A binder for this site on a Salinicoccus response regulator had to solve a mixed chemical problem: exposed hydrophobic side chains lay among arginines, acidic residues and loops with backbone groups available for hydrogen bonding. Covering such a surface displaces water, and polar groups that lose water need new partners. The binder was a nanobody (VHH), with three variable loops, CDR1 to CDR3, on a supporting framework.

Target sequence: MVERTEIHVVEPDEVFRRILIRTLEDGNDVEQLGVHGYSDGYDFMERYRYGEARCIYIINDILPKKNGIELVQHIRKTDIEGVIYFMTRSNTEEEMVYALNMGVDSYFIKPFNLKVFQARINRLVNRGENLWV

Starting nanobody: EVQLLESGGGEVQPGGSLRLSCAASGFTFSLSKLSWYRQAPGKQREWVSTIFVGTWILYAESVKGRFTISRDNAKNTLYLQMSSLRAEDTAVYYCARRTLGPGADRDGIGLVWGQGTLVTVKP

Backbone model:
Amino acid sequence: MVERTEIHVVEPDEVFRRILIRTLEDGNDVEQLGVHGYSDGYDFMERYRYGEARCIYIINDILPKKNGIELVQHIRKTDIEGVIYFMTRSNTEEEMVYALNMGVDSYFIKPFNLKVFQARINRLVNRGENLWV
Amino acid sequence: EVQLLESGGGEVQPGGSLRLSCAASGFTFSLSKLSWYRQAPGKQREWVSTIFVGTWILYAESVKGRFTISRDNAKNTLYLQMSSLRAEDTAVYYCARRTLGPGADRDGIGLVWGQGTLVTVKP
Repeated sequence: MVERTEIHVVEPDEVFRRILIRTLEDGNDVEQLGVHGYSDGYDFMERYRYGEARCIYIINDILPKKNGIELVQHIRKTDIEGVIYFMTRSNTEEEMVYALNMGVDSYFIKPFNLKVFQARINRLVNRGENLWV
Repeated sequence: EVQLLESGGGEVQPGGSLRLSCAASGFTFSLSKLSWYRQAPGKQREWVSTIFVGTWILYAESVKGRFTISRDNAKNTLYLQMSSLRAEDTAVYYCARRTLGPGADRDGIGLVWGQGTLVTVKP
């Protein structure tokens, strides 16, 4: 039985958001993967619907009105098992430890290679229960 | 090789207490998000509590106020202090580790479970 995966991309830059979505959809079975884009934390909270699907969240650390850390903590109140990536220009270990402490699982440091990004996310999508609880 | 070894389970009367331990090896413990899960007979495995890299801690509603998760990075050990135990807490308890962070390339990517430790709360 193959579980559906839902990817939620929260990125204020519309052009970059569309690039990320198309990168994630490329080469993937649409029946097993949904990719959804959001312009900010409020857009996410308004349109996001938590279900039983496995979720991956790819969130820009800086968002209008509501910062990325606040959004992560909101998500964790309903989805402990989801995988949360930050996208950030910050590369200090101190900021990484802070993000991990607040519920982020990993991150991509901007600028990042889109093929590497795709490969890392596809590995999660294609992994079985070894990565998911 | 990543290993997680749970211990401390046993039989206890309702209202009693137990402390579970999870000895860990083969990965960077201090940079890992660590969780306890449990599985009662005939039921799906359920999340109990998670401790993040620093001090952020979350509990399932059913155990909040009764269970305390903690970690000792010097001993590479995760703990679950259980008190006010009830019959519905009877389950095999598992510790679990998932990493996708900075240590992932060295420690591997994925979720690893221990073998579990049985907690039985007598009727």

Every structure and binding verdict here came from computation, not from experiment. Residues were numbered sequentially along each chain, not by an antibody convention. Each candidate carried one change and was compared with the template, the best design up to that point.

The first candidate changed Leu100 to Val in CDR3. The leucine had rested against target Val83 and Leu124, with its backbone hydrogen bonded to target Ser106 and Arg120. Predicted binding was improved, and this became the template. Valine lay against the target's own Leu100 and Asp105. Binder Gly101 gained a backbone hydrogen bond with target Asp105, and binder Asp105 a salt bridge with target Arg120, although binder Ile109 lost its bond to target Arg127. The shorter, branched side chain probably let the loop settle differently.

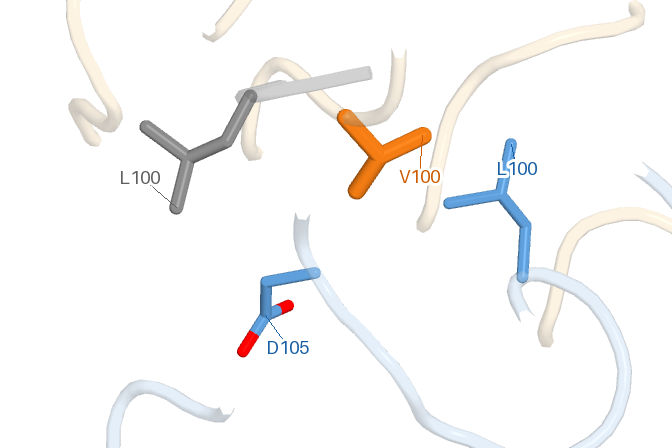
Leu100 to Val beside target Leu100 and Asp105, with the old side chain gray, the new one orange and target residues blue. Each close-up shows one of several predicted models, with close polar atoms joined by dashes; a bond that most other predictions lack is treated as absent in the text.

Further along CDR3, Gly110 to Gln added a side chain where glycine had only grazed target Leu131. The result was a predicted loss. Glutamine found no lasting partner, and the backbone hydrogen bonds from binder Thr55 and Gly101 disappeared, suggesting that it disturbed the fit for little return.

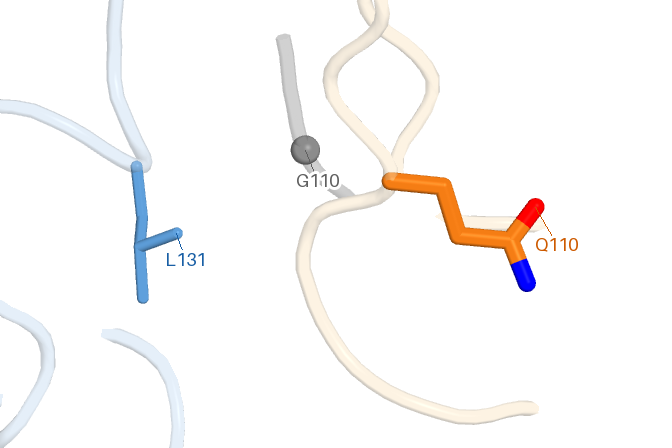
Gly110 to Gln, with target Leu131.

Gly108 to Trp enlarged a CDR3 residue that had made slight contact with target Arg123. This was expected to reduce affinity. The indole did lie against Arg123, a common pairing in proteins, but binder Thr55 lost its hydrogen bond to target Asn101 and binder Trp113 left target Val133. The local contact apparently did not repay the distant losses.

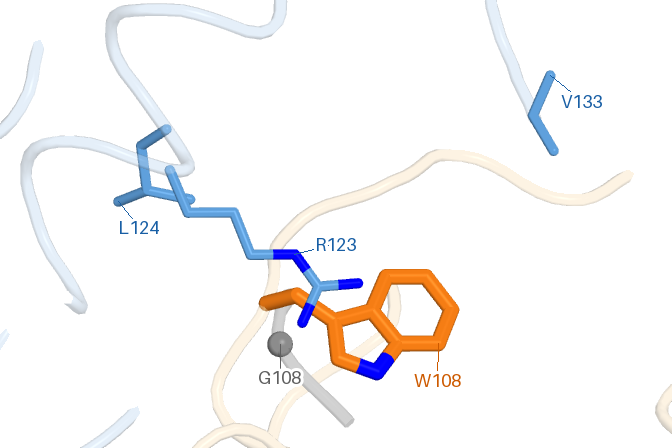
Gly108 to Trp, with target Arg123, Leu124 and Val133.

In CDR2, Thr50 to Ile replaced a residue at the fringe of target Ile80. Predicted binding was reduced. Isoleucine made no better contact with Ile80, so its extra hydrophobic surface probably went unused. Elsewhere, binder Arg98 gained contacts, but the salt bridge from binder Asp105 to target Arg120 was lost.

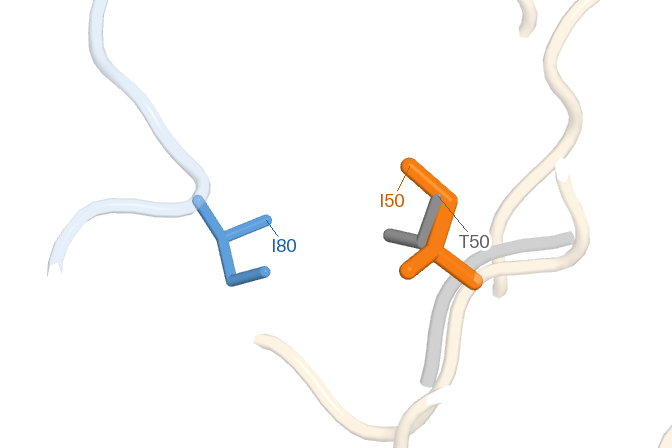
Thr50 to Ile, with target Ile80.

Trp56 to Asn removed a CDR2 ring that had covered target Gln73, Arg76, Met102 and Gly103. The change was predicted to improve binding and was carried forward. Asn56 nestled against target Asn101, with hydrogen bonds involving the backbone of each residue. Binder Pro102 also reached target Met96, and binder Arg45 reached target Val133. A compact polar residue seemed to suit this spot better than broad aromatic coverage.

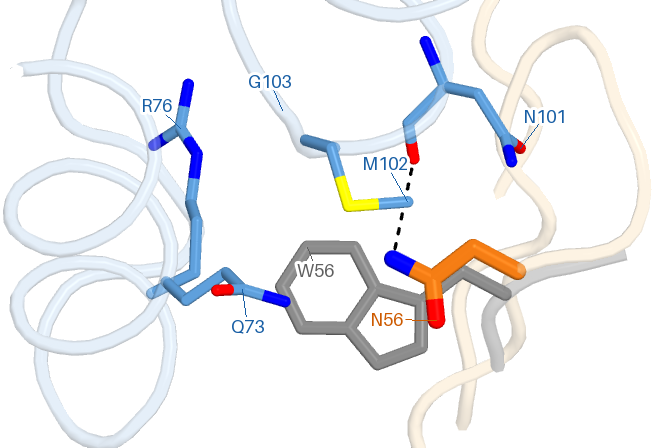
Trp56 to Asn, with target Gln73, Arg76, Asn101, Met102 and Gly103.

Gly101 to Val altered the CDR3 residue whose backbone paired with that of target Asp105. A large predicted loss followed. Valine held no steady contact, and binder Asp105 lost its hydrogen bond to target Ser106. Glycine permits close approaches and backbone angles that other residues resist, and the pairing may have needed either.

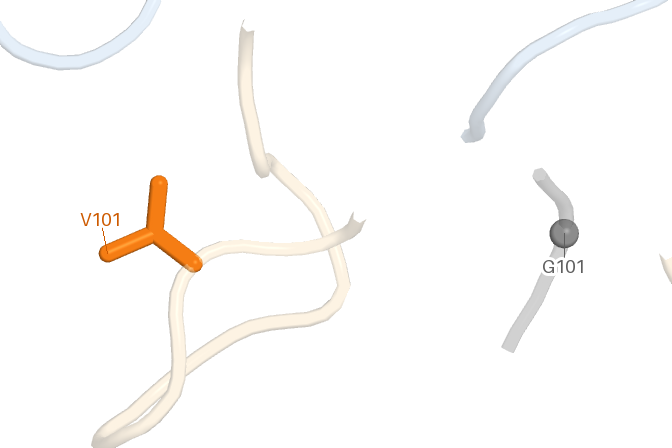
Gly101 to Val, with the old binder overlaid on the new pose.

Asn56 to Ser shortened the residue that was hydrogen bonded to target Asn101. It was predicted to impair binding. Serine kept those bonds and even added one to Asn101, so the local contacts did not explain the result. Farther away, the contacts of binder Arg45 and Pro102 were lost.

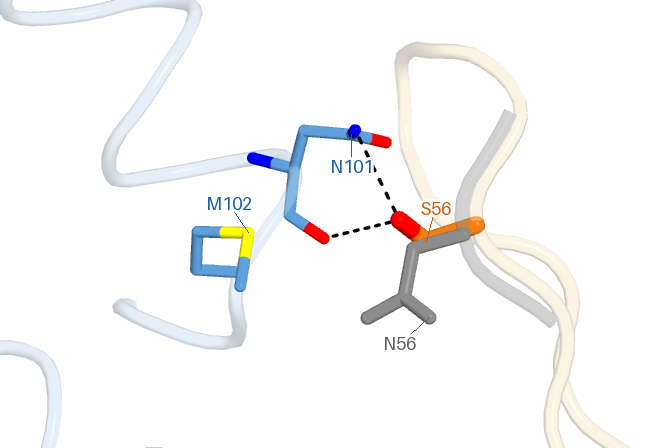
Asn56 to Ser, with target Asn101 and Met102.

Asn56 to Met exchanged the same partner of target Asn101 for a flexible, nonpolar chain. Predicted binding was sharply reduced. Methionine lay against target Arg76 instead, and binder Phe52 also lost touch with Asn101. Giving up the hydrogen bonds probably explained why it fared so poorly.

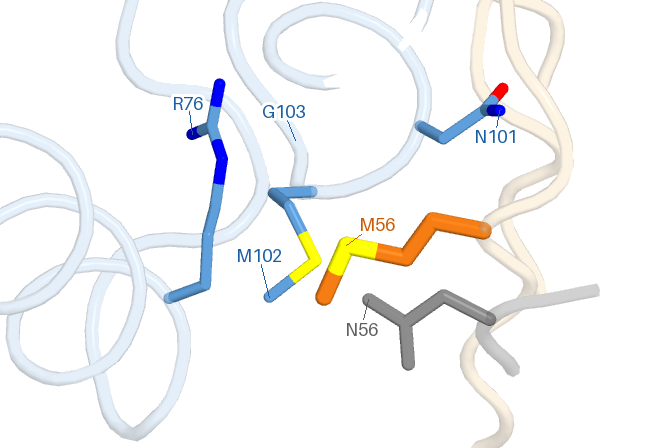
Asn56 to Met, with target Arg76, Asn101, Met102 and Gly103.

Gly101 to Ala added a methyl group at the backbone pairing with target Asp105. This was expected to reduce affinity greatly. Alanine only brushed target Asp105 and Ser106, while its neighbours Val100 and Pro102 lost their packing against target Leu100 and Met96. Together with the valine result, this suggested that the loop tolerated no side chain here.

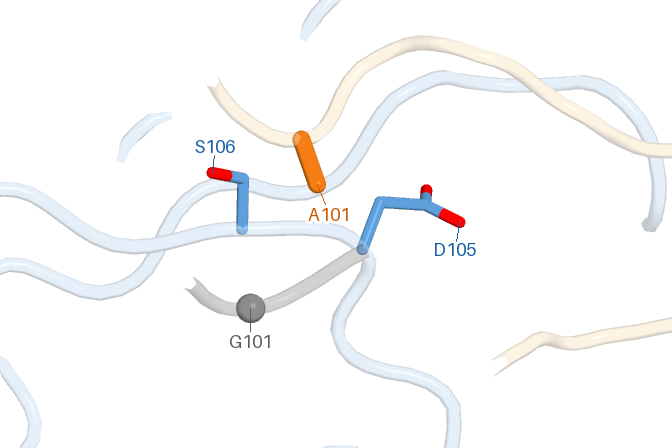
Gly101 to Ala, overlaid on the new pose, with target Asp105 and Ser106.

Asp107 to Ser removed a CDR3 charge that had made only glancing contact with target Arg123. Predicted binding was essentially unchanged, and the template kept aspartate. The serine's backbone formed a hydrogen bond to Arg123, but such a bond, if exposed, may merely have replaced one to water.

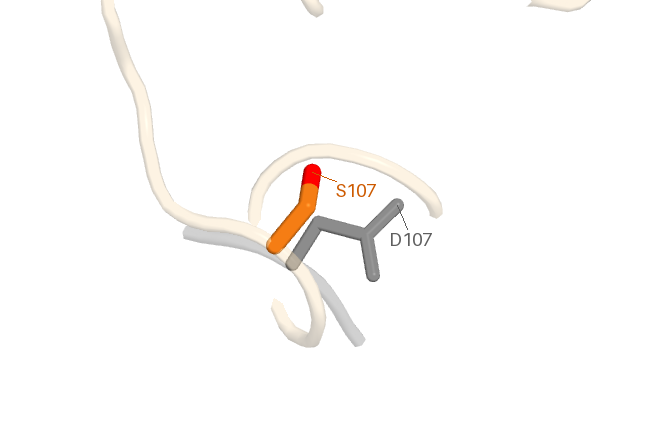
Asp107 to Ser in the binder's CDR3.

Phe52 to Gly deleted the CDR2 ring that lay over target Asn101 and Gly103. The predicted loss was large, and the complex could no longer be modelled with confidence, leaving no new contacts to interpret. A target glycine leaves its backbone open to a flat ring, and that fit had probably helped anchor the nanobody.

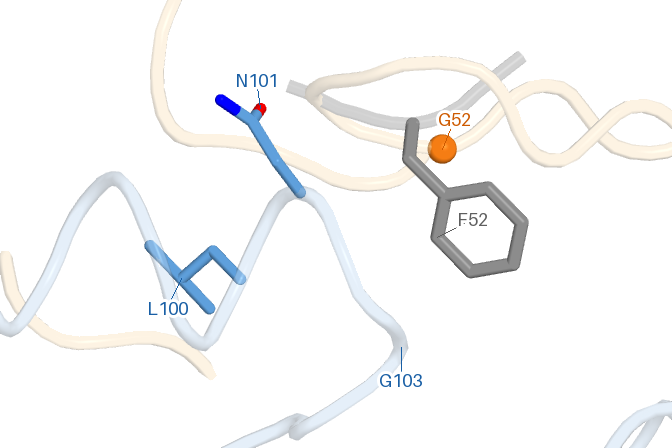
Phe52 to Gly, with target Leu100, Asn101 and Gly103.

In the binder's CDR3, Asp105 to Ser replaced a carboxylate that had a hydrogen bond to target Ser106 and a salt bridge to target Arg120. Predicted binding was much reduced. Serine had no stable partner, and binder Gly101 lost its backbone pairing. The charge pair thus appeared to help hold the surrounding loop in place.

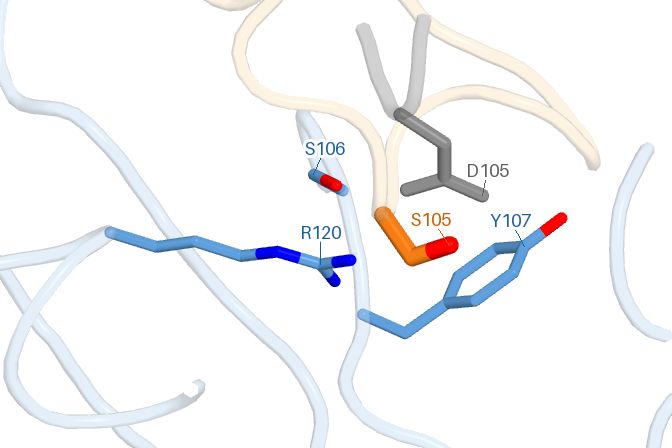
Binder Asp105 to Ser, with target Ser106, Tyr107 and Arg120.

In CDR1, Lys33 to Arg exchanged one cation for another where lysine had formed a salt bridge with target Asp105, close to the like charge of target Arg76. This brought a predicted gain and entered the template. Arginine remained near Arg76 and kept the salt bridge, while adding hydrogen bonds to the backbone of target Gly103 and Val104. Binder Arg98 also gained a salt bridge to target Asp105. The likely advantage was the flat guanidinium group, which can donate hydrogen bonds across a wider span than lysine's amine.

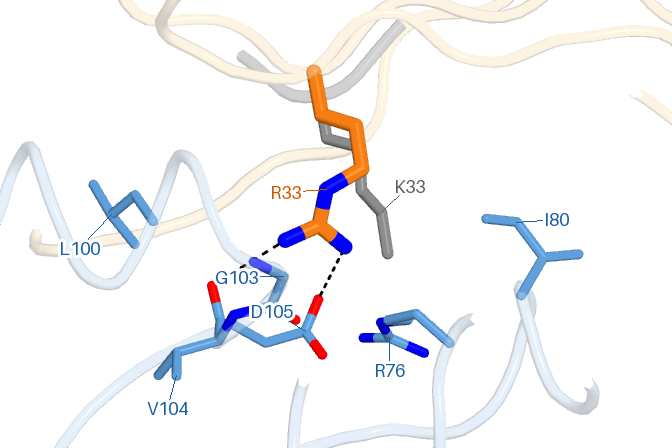
Lys33 to Arg, with target Arg76, Gly103, Val104 and Asp105.

Ile109 to Gly removed a CDR3 side chain seated among target Val83, Tyr85, Asp105, Leu124 and Leu131. Predicted binding was about the same, and isoleucine stayed. Glycine scarcely reached Val83 and Leu124, but binder Asp105 gained hydrogen bonds to target Tyr85 and a salt bridge to target Arg123. These new polar contacts may have offset the lost packing.

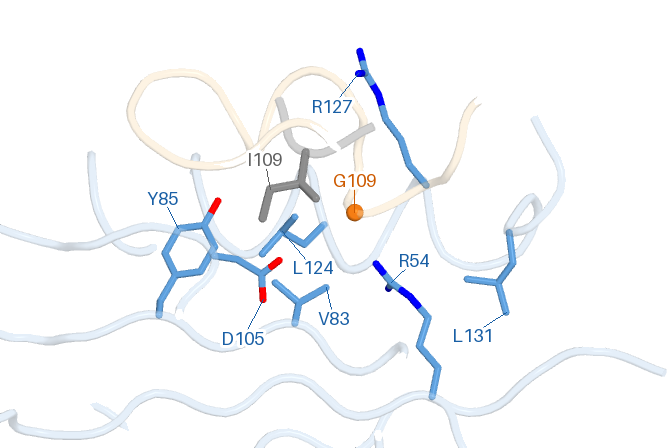
Ile109 to Gly, with target Val83, Tyr85, Asp105, Leu124 and Leu131.

Arg98 to Tyr changed the CDR3 residue that linked the backbone of target Glu81 and Gly82 with the carboxylate of target Asp105, near target Arg76. It was predicted to impair binding severely. Tyrosine merely skimmed target Glu81, Gly82 and Val83, and binder Arg33 traded its bonds to target Gly103 and Val104 for one to target Ile80. The two binder arginines seemed to work as a network.

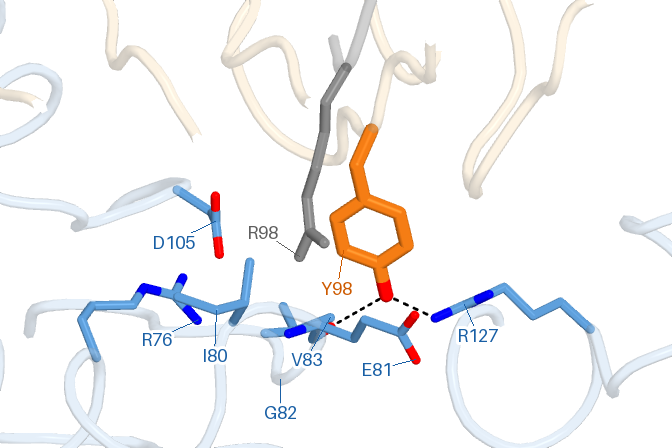
Arg98 to Tyr, with target Glu81, Gly82, Val83 and Asp105.

Arg98 to Phe put a plain aromatic ring in place of that same link between target Glu81, Gly82 and Asp105. The predicted loss was again large. Phenylalanine made no persistent contact, and binder Arg33 switched partners as before, presumably because a ring with neither charge nor hydrogen bond donors could not sustain the network.

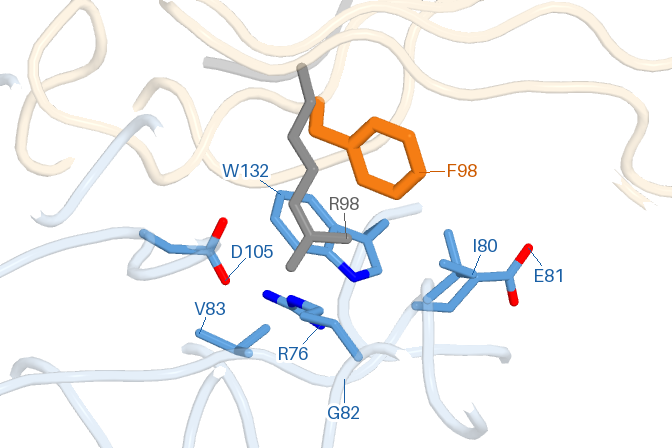
Arg98 to Phe, with target Glu81, Gly82, Asp105 and Trp132.

Arg98 to His offered the arginine's backbone and carboxylate partners a smaller, polar ring. Predicted binding was reduced, though less drastically. Histidine made only faint contact with target Trp132, and binder Arg33 lost target Gly103 but kept its bond to target Val104. Short and mostly neutral, histidine probably could not replace arginine, yet disturbed its neighbour less than the larger rings did.

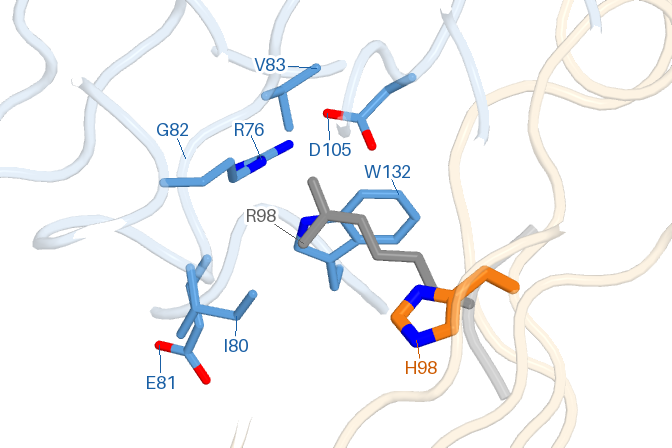
Arg98 to His, with target Glu81, Gly82, Asp105 and Trp132.

Asn56 to Leu substituted a hydrocarbon of similar size for the amide, which in this template bonded to target Asn101 and also touched target Met102. The change was expected to reduce affinity substantially. Leucine, like methionine, lay against target Arg76. The nanobody shifted on the target, and binder Arg33 lost its bonds to target Gly103 and Val104. Size alone was apparently no substitute for hydrogen bonding.

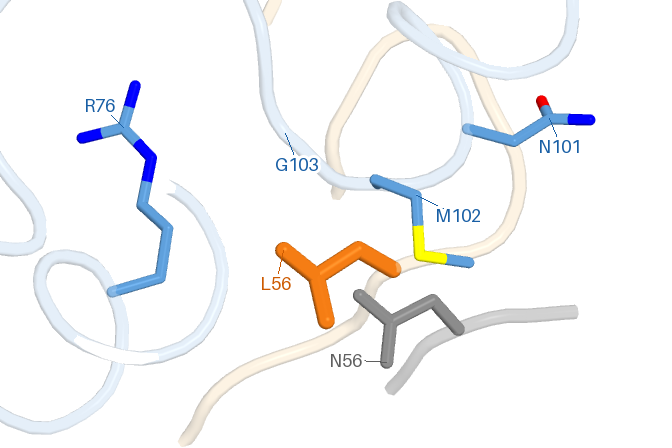
Asn56 to Leu, with target Arg76, Asn101, Met102 and Gly103.

The best design of the series combined Leu100 to Val, Trp56 to Asn and Lys33 to Arg. Its predicted binding was greatly improved over the start, and its interface was modelled with confidence.

Final nanobody: EVQLLESGGGEVQPGGSLRLSCAASGFTFSLSRLSWYRQAPGKQREWVSTIFVGTNILYAESVKGRFTISRDNAKNTLYLQMSSLRAEDTAVYYCARRTVGPGADRDGIGLVWGQGTLVTVKP

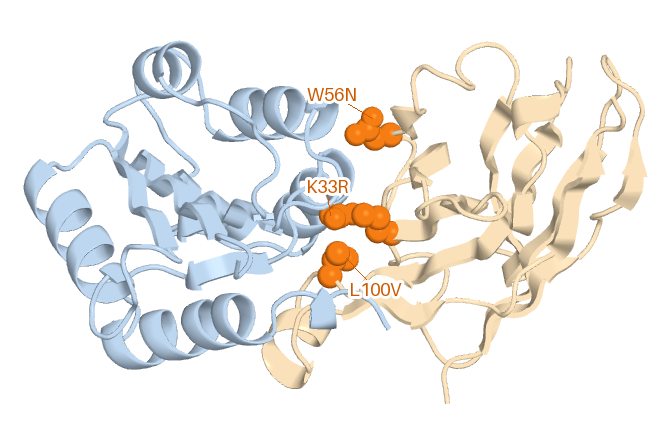
The final complex, with the target pale blue, the binder pale orange and the side chains that differ from the start as orange spheres.

Taken together, the predictions favored a polar core built around target Asp105 and the nearby backbone. Arginines at binder positions 33 and 98 supplied both charge and hydrogen bond donors. In CDR3, valine was preferred to leucine at 100, glycine at 101 allowed backbone pairing, and aspartate at 105 engaged target Ser106 and Arg120. In CDR2, the favored residues were phenylalanine at 52, over target Gly103, and asparagine at 56, against target Asn101. Around this core, binder Trp47, Val53 and Trp113 covered target Ile80, Leu100 and Val133, although those positions were never varied.

The predictions disfavored rings at binder position 98, nonpolar side chains at 56, replacement of Gly101, and removal of the ring at 52 or the charge at 105. Added bulk at 50, 108 and 110 also brought predicted losses, whereas 107 and 109 tolerated smaller residues. In these models, the target rewarded side chains that satisfied its charges and exposed backbone while leaving the neighbouring contacts intact.